Q: The target is the Rho termination factor N-terminal domain-containing protein from Marinilactibacillus psychrotolerans.

Target sequence: MEDKQYVAVEYFRDMEDENTEYDFGTIYPREGVDVPEERIQSLLTGKNRRNKKMIMEIKRLDPKLSKEEELEALKVDELKELAEQKEVEYDSKTTKPQLIKALLEAKE

Starting antibody Fv, numbered sequentially along each chain: VH: EVQLVESGGGLVQPGGSLRLSCAASGFTVSDYPMHWVRQAPGKGLEWVGALFPSGRTSYNSNLKSRFTISRDTSKNTVYLQMNSLRAEDTAVYYCARNGGLIFDYYFDYWGQGTLVTVSS VL: DIQMTQSPSSLSASVGDRVTITCRASESIIDDLSWYQQKPGKAPKLLIYNANNLQSGVPSRFSGSGSGTDFTLTISSLQPEDFATYYCKQDWMLPMTFGQGTKVEIK

Backbone model:
């Protein structure tokens, strides 16, 4: 696997992989699954039925990291994208720690 | 022009096996999810299973151990291998193409079907 | 598994009538529902996808509506060629499931 890794930025069910559910902030794809490049591009670009980006590319994360550690590894722009998708409020003064705390407390 | 043509149906004894073929033209079978659907005489439609572009398969749980879906991309053909056939497997078997974009799961093209009869 | 229940099981109507067929899902499928027409001895044909989108080449007298659990197929002015059985299918999760069908007879 190359260094590319993805995280879900929308909830979706993957019917093509036994109805696997991805909540926002979950690493995509799940361990052990290979996904065709065309599907990756559809999910990245929003050229899909939902007309939304469903995943975004991130720097590869250590799979043993906790959810808090995974969020800490993301850039502020990535955290803001997650916050918007989860309906978590923030403004121009919201700090990265505040944003991470809000994302950890958000209901699924 | 998109076309799907099933073949391989016929009369078979209980416990026997058949392989059905679905020859496709006008598109590449590995680019679309492909499905099998069956219809017993005088009955409704029942989803049998699917083969996705990734190569993954899924089956109706009632059929999982006896039926296998595969493809041969060089022949642009999808197969349904049916083993340990029972009388209740008697049906017309259709192949169908999954249309649309990612997250669409409607069937935009269907073959004309092939009849499988399981009887002594 | 999501159960799909169609109503009525059959109906008779005259040419020109407005015909309504309903389909109910046992749990919400949002708008992931498709409708198919099947004439005797023929394969099913897609009419409506994603609850309310008309497939290319299907006459505009066909329309679909609904969301959640309750869906409707409407034929605004029934034609002789509309004699067929109609099926809904939920496209939301595996295993995909069909309604039991509605037979439309023209009188």
């Amino acid at each position: 696997m190359e260094d590319k890794q993805y995280v879900a930025v929308e909830y979706f069910r993957d019917m093509e992989d036994e109805n696997t559910e991805y909540d926002f902030g979950t690493i995509y794809p799940r361990e052990g699954v290979d996904v065709p490049e065309e599907r990756i591009q559809s999910l990245l670009t929003g050229k899909n039925r939902r007309n939304k980006k469903m995943i975004m590319e991130i720097k590869r994360l250590d799979p043993k990291l906790s959810k808090e550690e995974e969020l800490e590894a993301l850039k502020v722009d990535e955290l803001k994208e997650l916050a918007e998708q989860k309906e978590v409020e923030y403004d121009s003064k919201t700090t990265k720690p505040q944003l991470i705390k809000a994302l950890l407390e958000a209901k699924e | 022009e998109v076309q799907l043509v099933e073949s391989g149906g016929g009369l078979v004894q209980p416990g026997g096996s058949l392989r059905l073929s679905c020859a496709a033209s006008g598109f590449t079978v590995s680019d679309y999810p492909m499905h099998w659907v069956r219809q017993a005489p005088g009955k409704g439609l029942e989803w049998v299973g699917a083969l996705f572009p990734s190569g993954r398969t899924s089956y109706n749980s009632n059929l999982k151990s006896r039926f296998t879906i595969s493809r041969d991309t060089s022949k642009n053909t999808v197969y349904l291998q049916m083993n340990s056939l029972r009388a209740e497997d008697t049906a017309v078997y259709y192949c169908a193409r999954n249309g649309g974009l990612i997250f669409d799961y409607y069937f935009d093209y269907w073959g004309q079907g092939t009849l499988v009869t399981v009887s002594s | 598994d999501i159960q799909m229940t169609q109503s009525p099981s059959s109906l008779s109507a005259s040419v020109g009538d407005r015909v309504t067929i309903t389909c109910r899902a046992s749990e919400s499928i949002i708008d992931d529902l498709s409708w198919y027409q099947q004439k005797p001895g023929k394969a099913p044909k897609l009419l409506i996808y994603n609850a309310n989108n008309l497939q290319s080449g299907v006459p505009s007298r066909f329309s679909g509506s609904g969301s959640g659990t309750d869906f409707t197929l409407t034929i605004s002015s029934l034609q002789p060629e509309d004699f067929a059985t109609y099926y809904c299918k939920q496209d939301w999760m595996l295993p995909m499931t069909f309604g039991q069908g509605t037979k439309v007879e023209i009188k």

A: All structures and binding effects here are model predictions, so experiments might show something different.

Q: Does H:p.Phe103Leu retain, exceed or fall short of the starting design's predicted binding?

A: It exceeds it and becomes the current lead. In CDR-H3, phenylalanine touches target Phe12, Leu43, Asn48, Arg50 and Met54. Leucine keeps Leu43 and Met54 and adds Arg49, while H:Arg56 gains a hydrogen bond to the target's Glu16 backbone. A smaller, flexible side chain may fit this hydrophobic patch more comfortably.

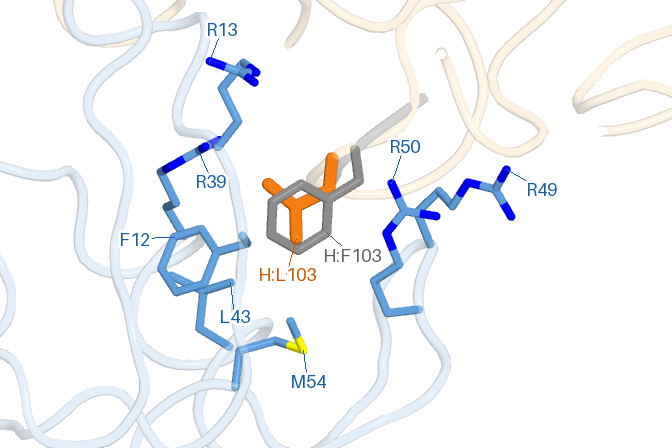
H:p.Phe103Leu near target Phe12, Leu43 and Met54, with the old side chain gray, the new one orange and target residues blue. Only one of the repeated predictions is pictured each time, with dashes for its possible hydrogen bonds; a bond that most other predictions lack is treated as absent in the text.

Q: Is complex formation predicted to be favored or disfavored by H:p.Asp104Leu?

A: Strongly disfavored. Leucine still rests against target Arg49 but cannot form aspartate's salt bridge, and neighboring H:Tyr105 loses its hold on target Glu16. The charge appears to matter.

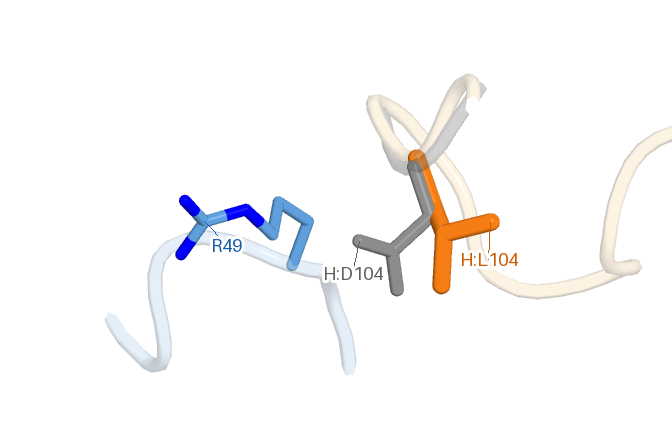
H:p.Asp104Leu beside target Arg49.

Q: True or false: relative to the current lead, H:p.Phe52Tyr favors predicted binding.

A: False; it disfavors it. This CDR-H2 ring lies against target Glu16. Tyrosine adds a hydrogen bond to the target's Met15 backbone, but CDR-L3 loses contacts with target Arg13, Met15 and Asn19. Accommodating the hydroxyl may cost more than it returns.

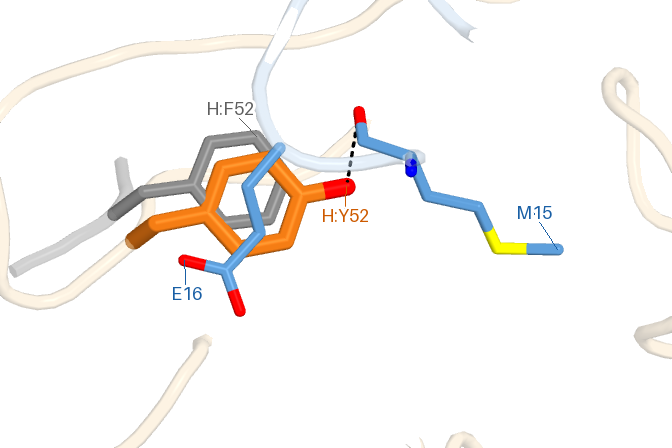
H:p.Phe52Tyr beside target Met15 and Glu16.

Q: Does H:p.Ile102Val/L:p.Leu94Met make the modelled binder stick better?

A: Yes, and both substitutions carry forward. H:Val102 keeps isoleucine's contacts with target Arg39 and Ser42 and its backbone hydrogen bond to Arg49, and adds Leu43, perhaps by sitting closer. In CDR-L3, L:Met94 touches target Met15 and bonds to Asn19 through its backbone, as leucine does. Neither substitution can be credited alone.

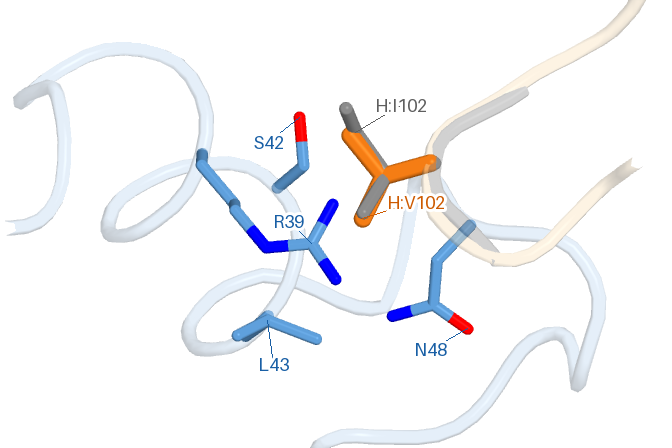
H:p.Ile102Val among target Arg39, Ser42, Leu43 and Asn48.

Q: Up, down or flat: where does H:p.Tyr32Asn/L:p.Asp91Glu/L:p.Trp92Phe take predicted binding?

A: Up, making this the current lead. L:Phe92 gives up tryptophan's contact with target Tyr11, stays against Arg13 and makes a backbone hydrogen bond to it. L:Asp31 also gains a backbone bond to target Arg49. Before and after, position H:32 has no stable contact and L:91 only grazes target Met15, so the contacts do not reveal which substitution helps.

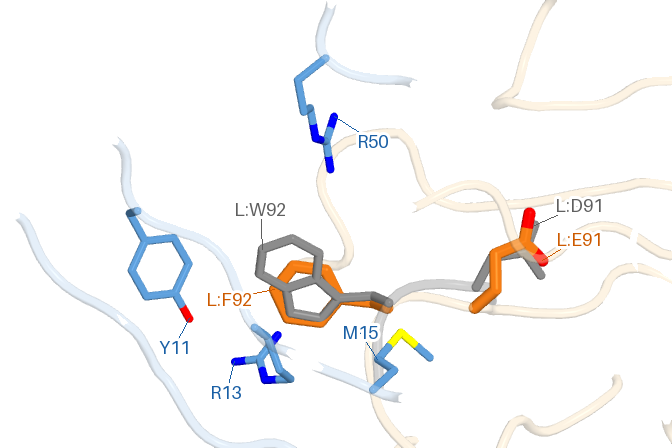
L:p.Trp92Phe and L:p.Asp91Glu near target Tyr11, Arg13, Met15 and Arg50.

Q: How does H:p.Asn32Tyr/H:p.Leu103Phe/L:p.Met94Leu compare with the current lead in predicted binding?

A: It falls short. H:Phe103 regains its broad footprint, but H:Val102 loses target Leu43, and the hydrogen bonds from H:Arg56 to target Glu16 and from position L:94 to target Asn19 disappear. H:Tyr32 still makes no stable contact. This fits the earlier preference for H:Leu103, though three reversions share responsibility.

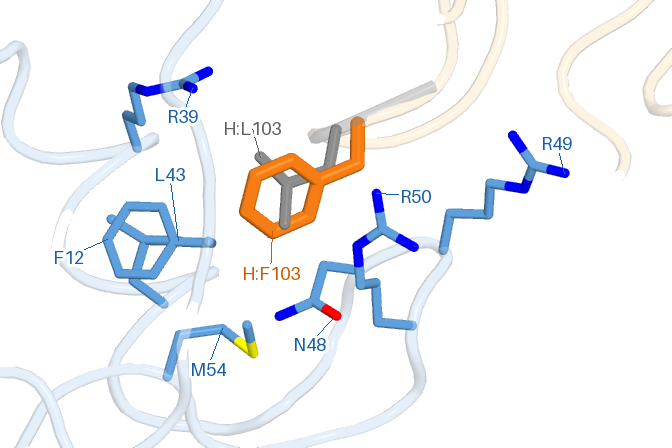
H:p.Leu103Phe among target Phe12, Leu43, Asn48, Arg50 and Met54.

Q: Does H:p.Leu103His/L:p.Met94Pro favor or disfavor the computed complex?

A: It disfavors it heavily, and no reliable binding arrangement emerges. Histidine brings polarity where leucine meets target Leu43 and Met54. Proline constrains CDR-L3 and lacks a backbone NH where methionine's backbone bonds to target Asn19. Either could be responsible.

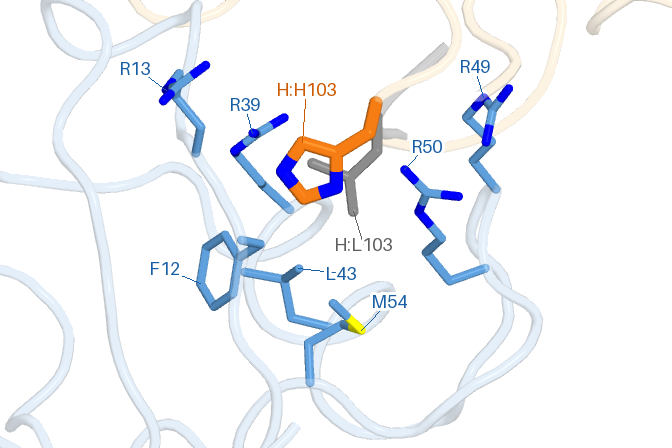
H:p.Leu103His with target Phe12, Leu43 and Met54.

Q: True or false: H:p.Phe52Met/H:p.Asp104Glu/L:p.Asp32Ile improves predicted binding.

A: False; it is far worse, and the placement on the target is too uncertain to read contacts from. The variant removes the ring beside target Glu16, lengthens one acidic partner of target Arg49 and eliminates another. These effects cannot be separated here.

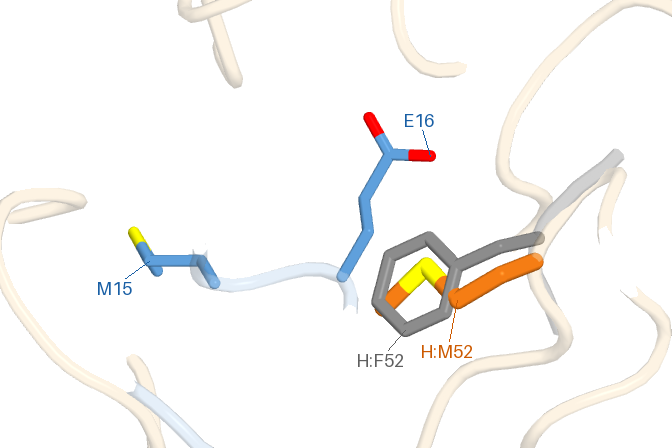
H:p.Phe52Met with target Met15 and Glu16.

Q: Is H:p.Val102Phe/H:p.Leu103Phe expected to tighten the binder's grip?

A: No, it weakens it. H:Phe102 reaches target Glu16 but loses valine's contacts with Ser42 and Asn48, while H:Phe103 spreads back onto target Phe12 and Arg50. L:Asp31 loses its backbone bond to target Arg49. Two adjacent rings may be too bulky, despite touching more of the target.

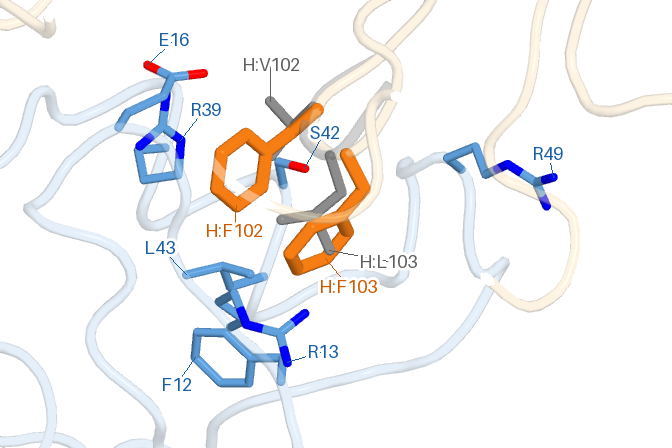
H:p.Val102Phe/H:p.Leu103Phe near target Phe12, Glu16, Arg39, Ser42 and Leu43.

Q: Is predicted binding up, down or flat with L:p.Asp32Ile alone?

A: Sharply down. This CDR-L1 aspartate forms salt bridges with target Arg49 and Arg50, whereas isoleucine merely touches Arg49. L:Asp31 and L:Asn50 also lose contacts with that arginine. The positive patch seems to need an acidic partner here, and this substitution could by itself account for the earlier triple variant's decline.

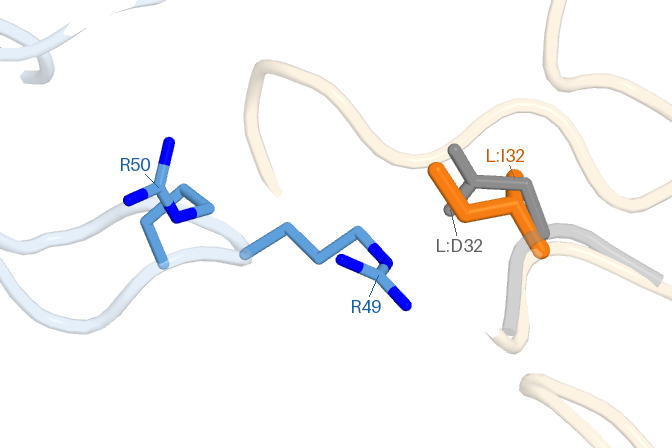
L:p.Asp32Ile beside target Arg49 and Arg50.

Q: Does L:p.Asp32Tyr/L:p.Asn50Tyr match, exceed or fall short of the current lead's modelled binding?

A: It falls far short. Both tyrosines lie against target Arg49, but L:Asp32's salt bridges and the hydrogen bond from L:Asn50 in CDR-L2 are gone. Aromatic rings can pair well with arginine, yet here they apparently cannot replace the charge.

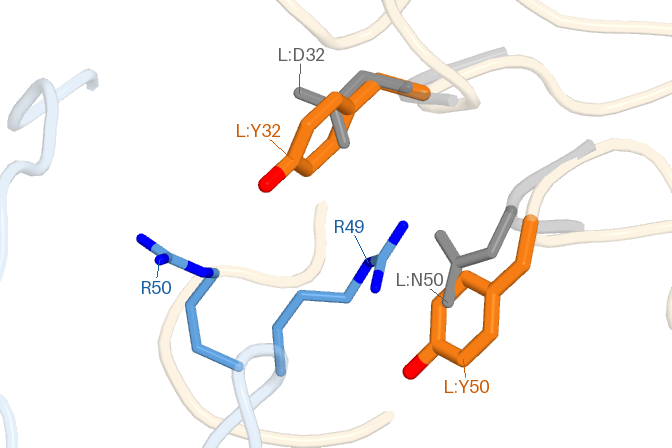
L:p.Asp32Tyr/L:p.Asn50Tyr beside target Arg49 and Arg50.

Q: Is association predicted to be favored or disfavored by H:p.Phe52Arg?

A: Strongly disfavored, although arginine adds a salt bridge to target Glu16 and a hydrogen bond to the Met15 backbone. H:Ser54 loses contact with target Pro36, and H:Arg56 no longer presses against target Asp17. As with tyrosine, new polar bonds come with losses elsewhere, suggesting that a plain nonpolar ring fits better.

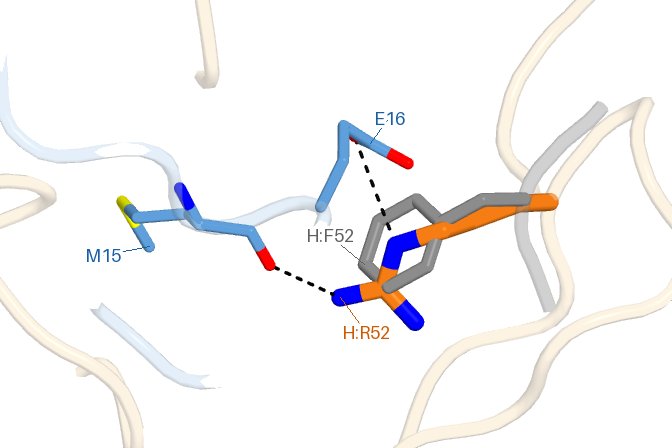
H:p.Phe52Arg beside target Met15 and Glu16.

Q: True or false: H:p.Arg56Lys/H:p.Val102Thr/L:p.Met94Leu strengthens predicted binding.

A: False; it weakens it. In CDR-H2, H:Lys56 keeps arginine's salt bridges to target Asp17 and Glu18 but loses the bond to the Glu16 backbone. H:Thr102 gains a hydrogen bond to target Ser42 but loses Asn48, and places a hydroxyl near hydrophobic Leu43. L:Leu94 preserves methionine's contacts. The heavy-chain changes are plausible causes, but neither is isolated.

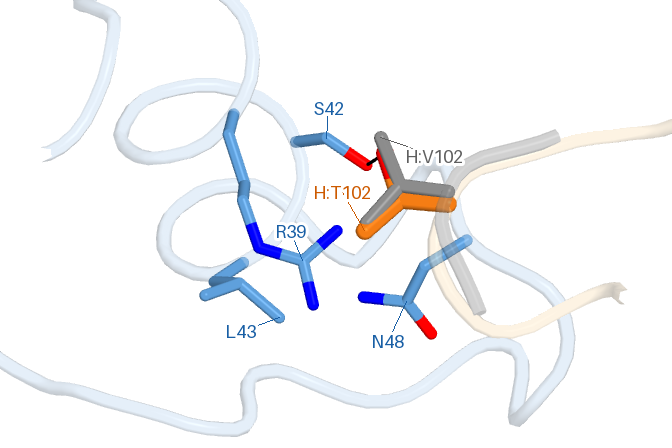
H:p.Val102Thr among target Arg39, Ser42, Leu43 and Asn48.

Q: Does L:p.Asn50Ser help the binder hold on in the predictions?

A: No, binding stays roughly where it is, and the current lead keeps asparagine. The shorter serine loses the hydrogen bond to target Arg49 and only brushes it. That bond therefore seems dispensable, which points toward the missing aspartate, or added bulk, as the problem in the double-tyrosine variant.

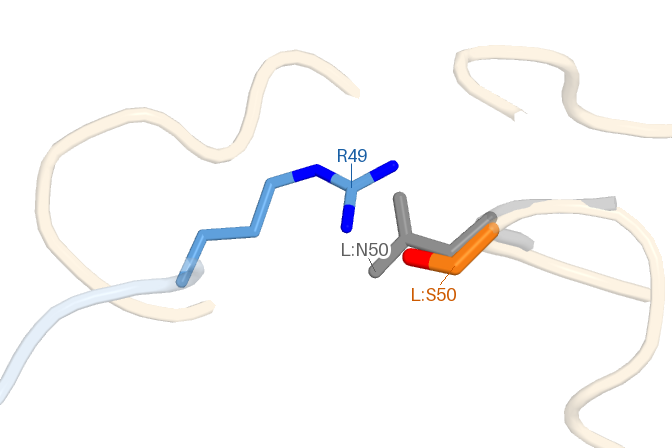
L:p.Asn50Ser beside target Arg49.

Q: Up, down or flat: how does H:p.Phe52Tyr/H:p.Leu103Val/H:p.Asp104Glu affect computed binding?

A: Far down, with no dependable model of the complex. H:Tyr52 is unfavorable alone in an earlier lead, H:Val103 may be too short to reach target Leu43 and Met54, and H:Glu104 may misplace the charge facing target Arg49. Their individual shares are unknown.

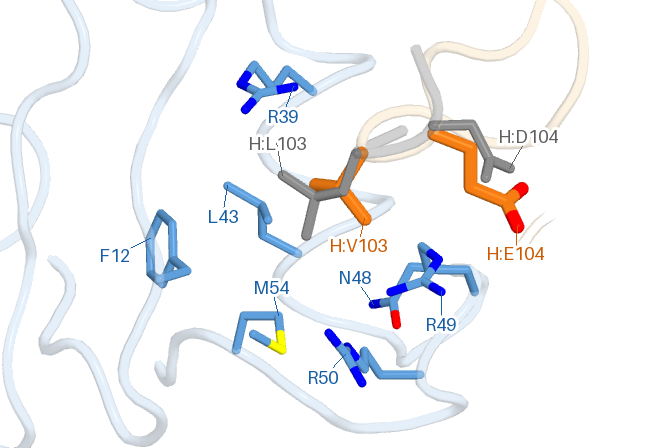
H:p.Leu103Val and H:p.Asp104Glu with target Leu43, Arg49 and Met54.

Q: Which design is best overall?

A: The one carrying H:p.Tyr32Asn/H:p.Ile102Val/H:p.Phe103Leu/L:p.Asp91Glu/L:p.Trp92Phe/L:p.Leu94Met. It is predicted to bind far better than the starting design, with a confidently modelled interface.

Its sequence is: VH: EVQLVESGGGLVQPGGSLRLSCAASGFTVSDNPMHWVRQAPGKGLEWVGALFPSGRTSYNSNLKSRFTISRDTSKNTVYLQMNSLRAEDTAVYYCARNGGLVLDYYFDYWGQGTLVTVSS VL: DIQMTQSPSSLSASVGDRVTITCRASESIIDDLSWYQQKPGKAPKLLIYNANNLQSGVPSRFSGSGSGTDFTLTISSLQPEDFATYYCKQEFMMPMTFGQGTKVEIK

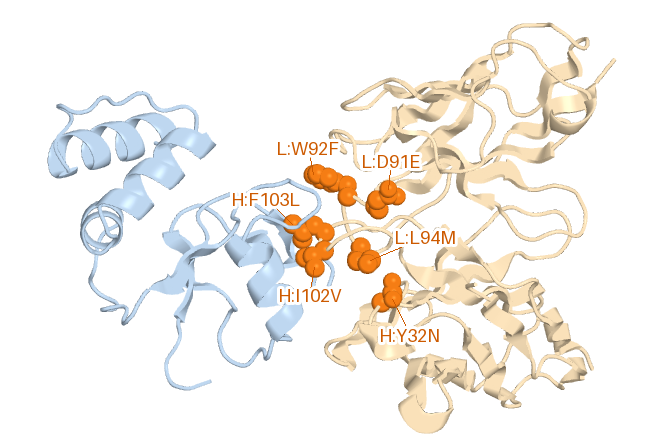
The final complex, with the target pale blue, the binder pale orange and side chains that differ from the start as orange spheres.

Q: What does this target want from a binder?

A: The predictions favor acidic residues around target Arg49 and Arg50, especially H:Asp104 and L:Asp32, supported by L:Asp31. Nearby L:50 tolerates serine. At the patch around target Leu43 and Met54, they favor modest aliphatic side chains: H:Leu103 and, with less direct evidence, H:Val102.

Along the target's Arg13 to Asn19 stretch, they favor H:Phe52 against Glu16. The best design also places H:Tyr105 on Met15 and Glu16, H:Arg56 opposite Asp17 and Glu18, L:Phe92 on Arg13 and L:Met94 on Met15, though none of these is tested alone.

The predictions argue against neutralizing H:Asp104 or L:Asp32, putting rings at H:102 and H:103, or making H:52 polar. An extra contact is a poor bargain when it comes with the loss of others around it.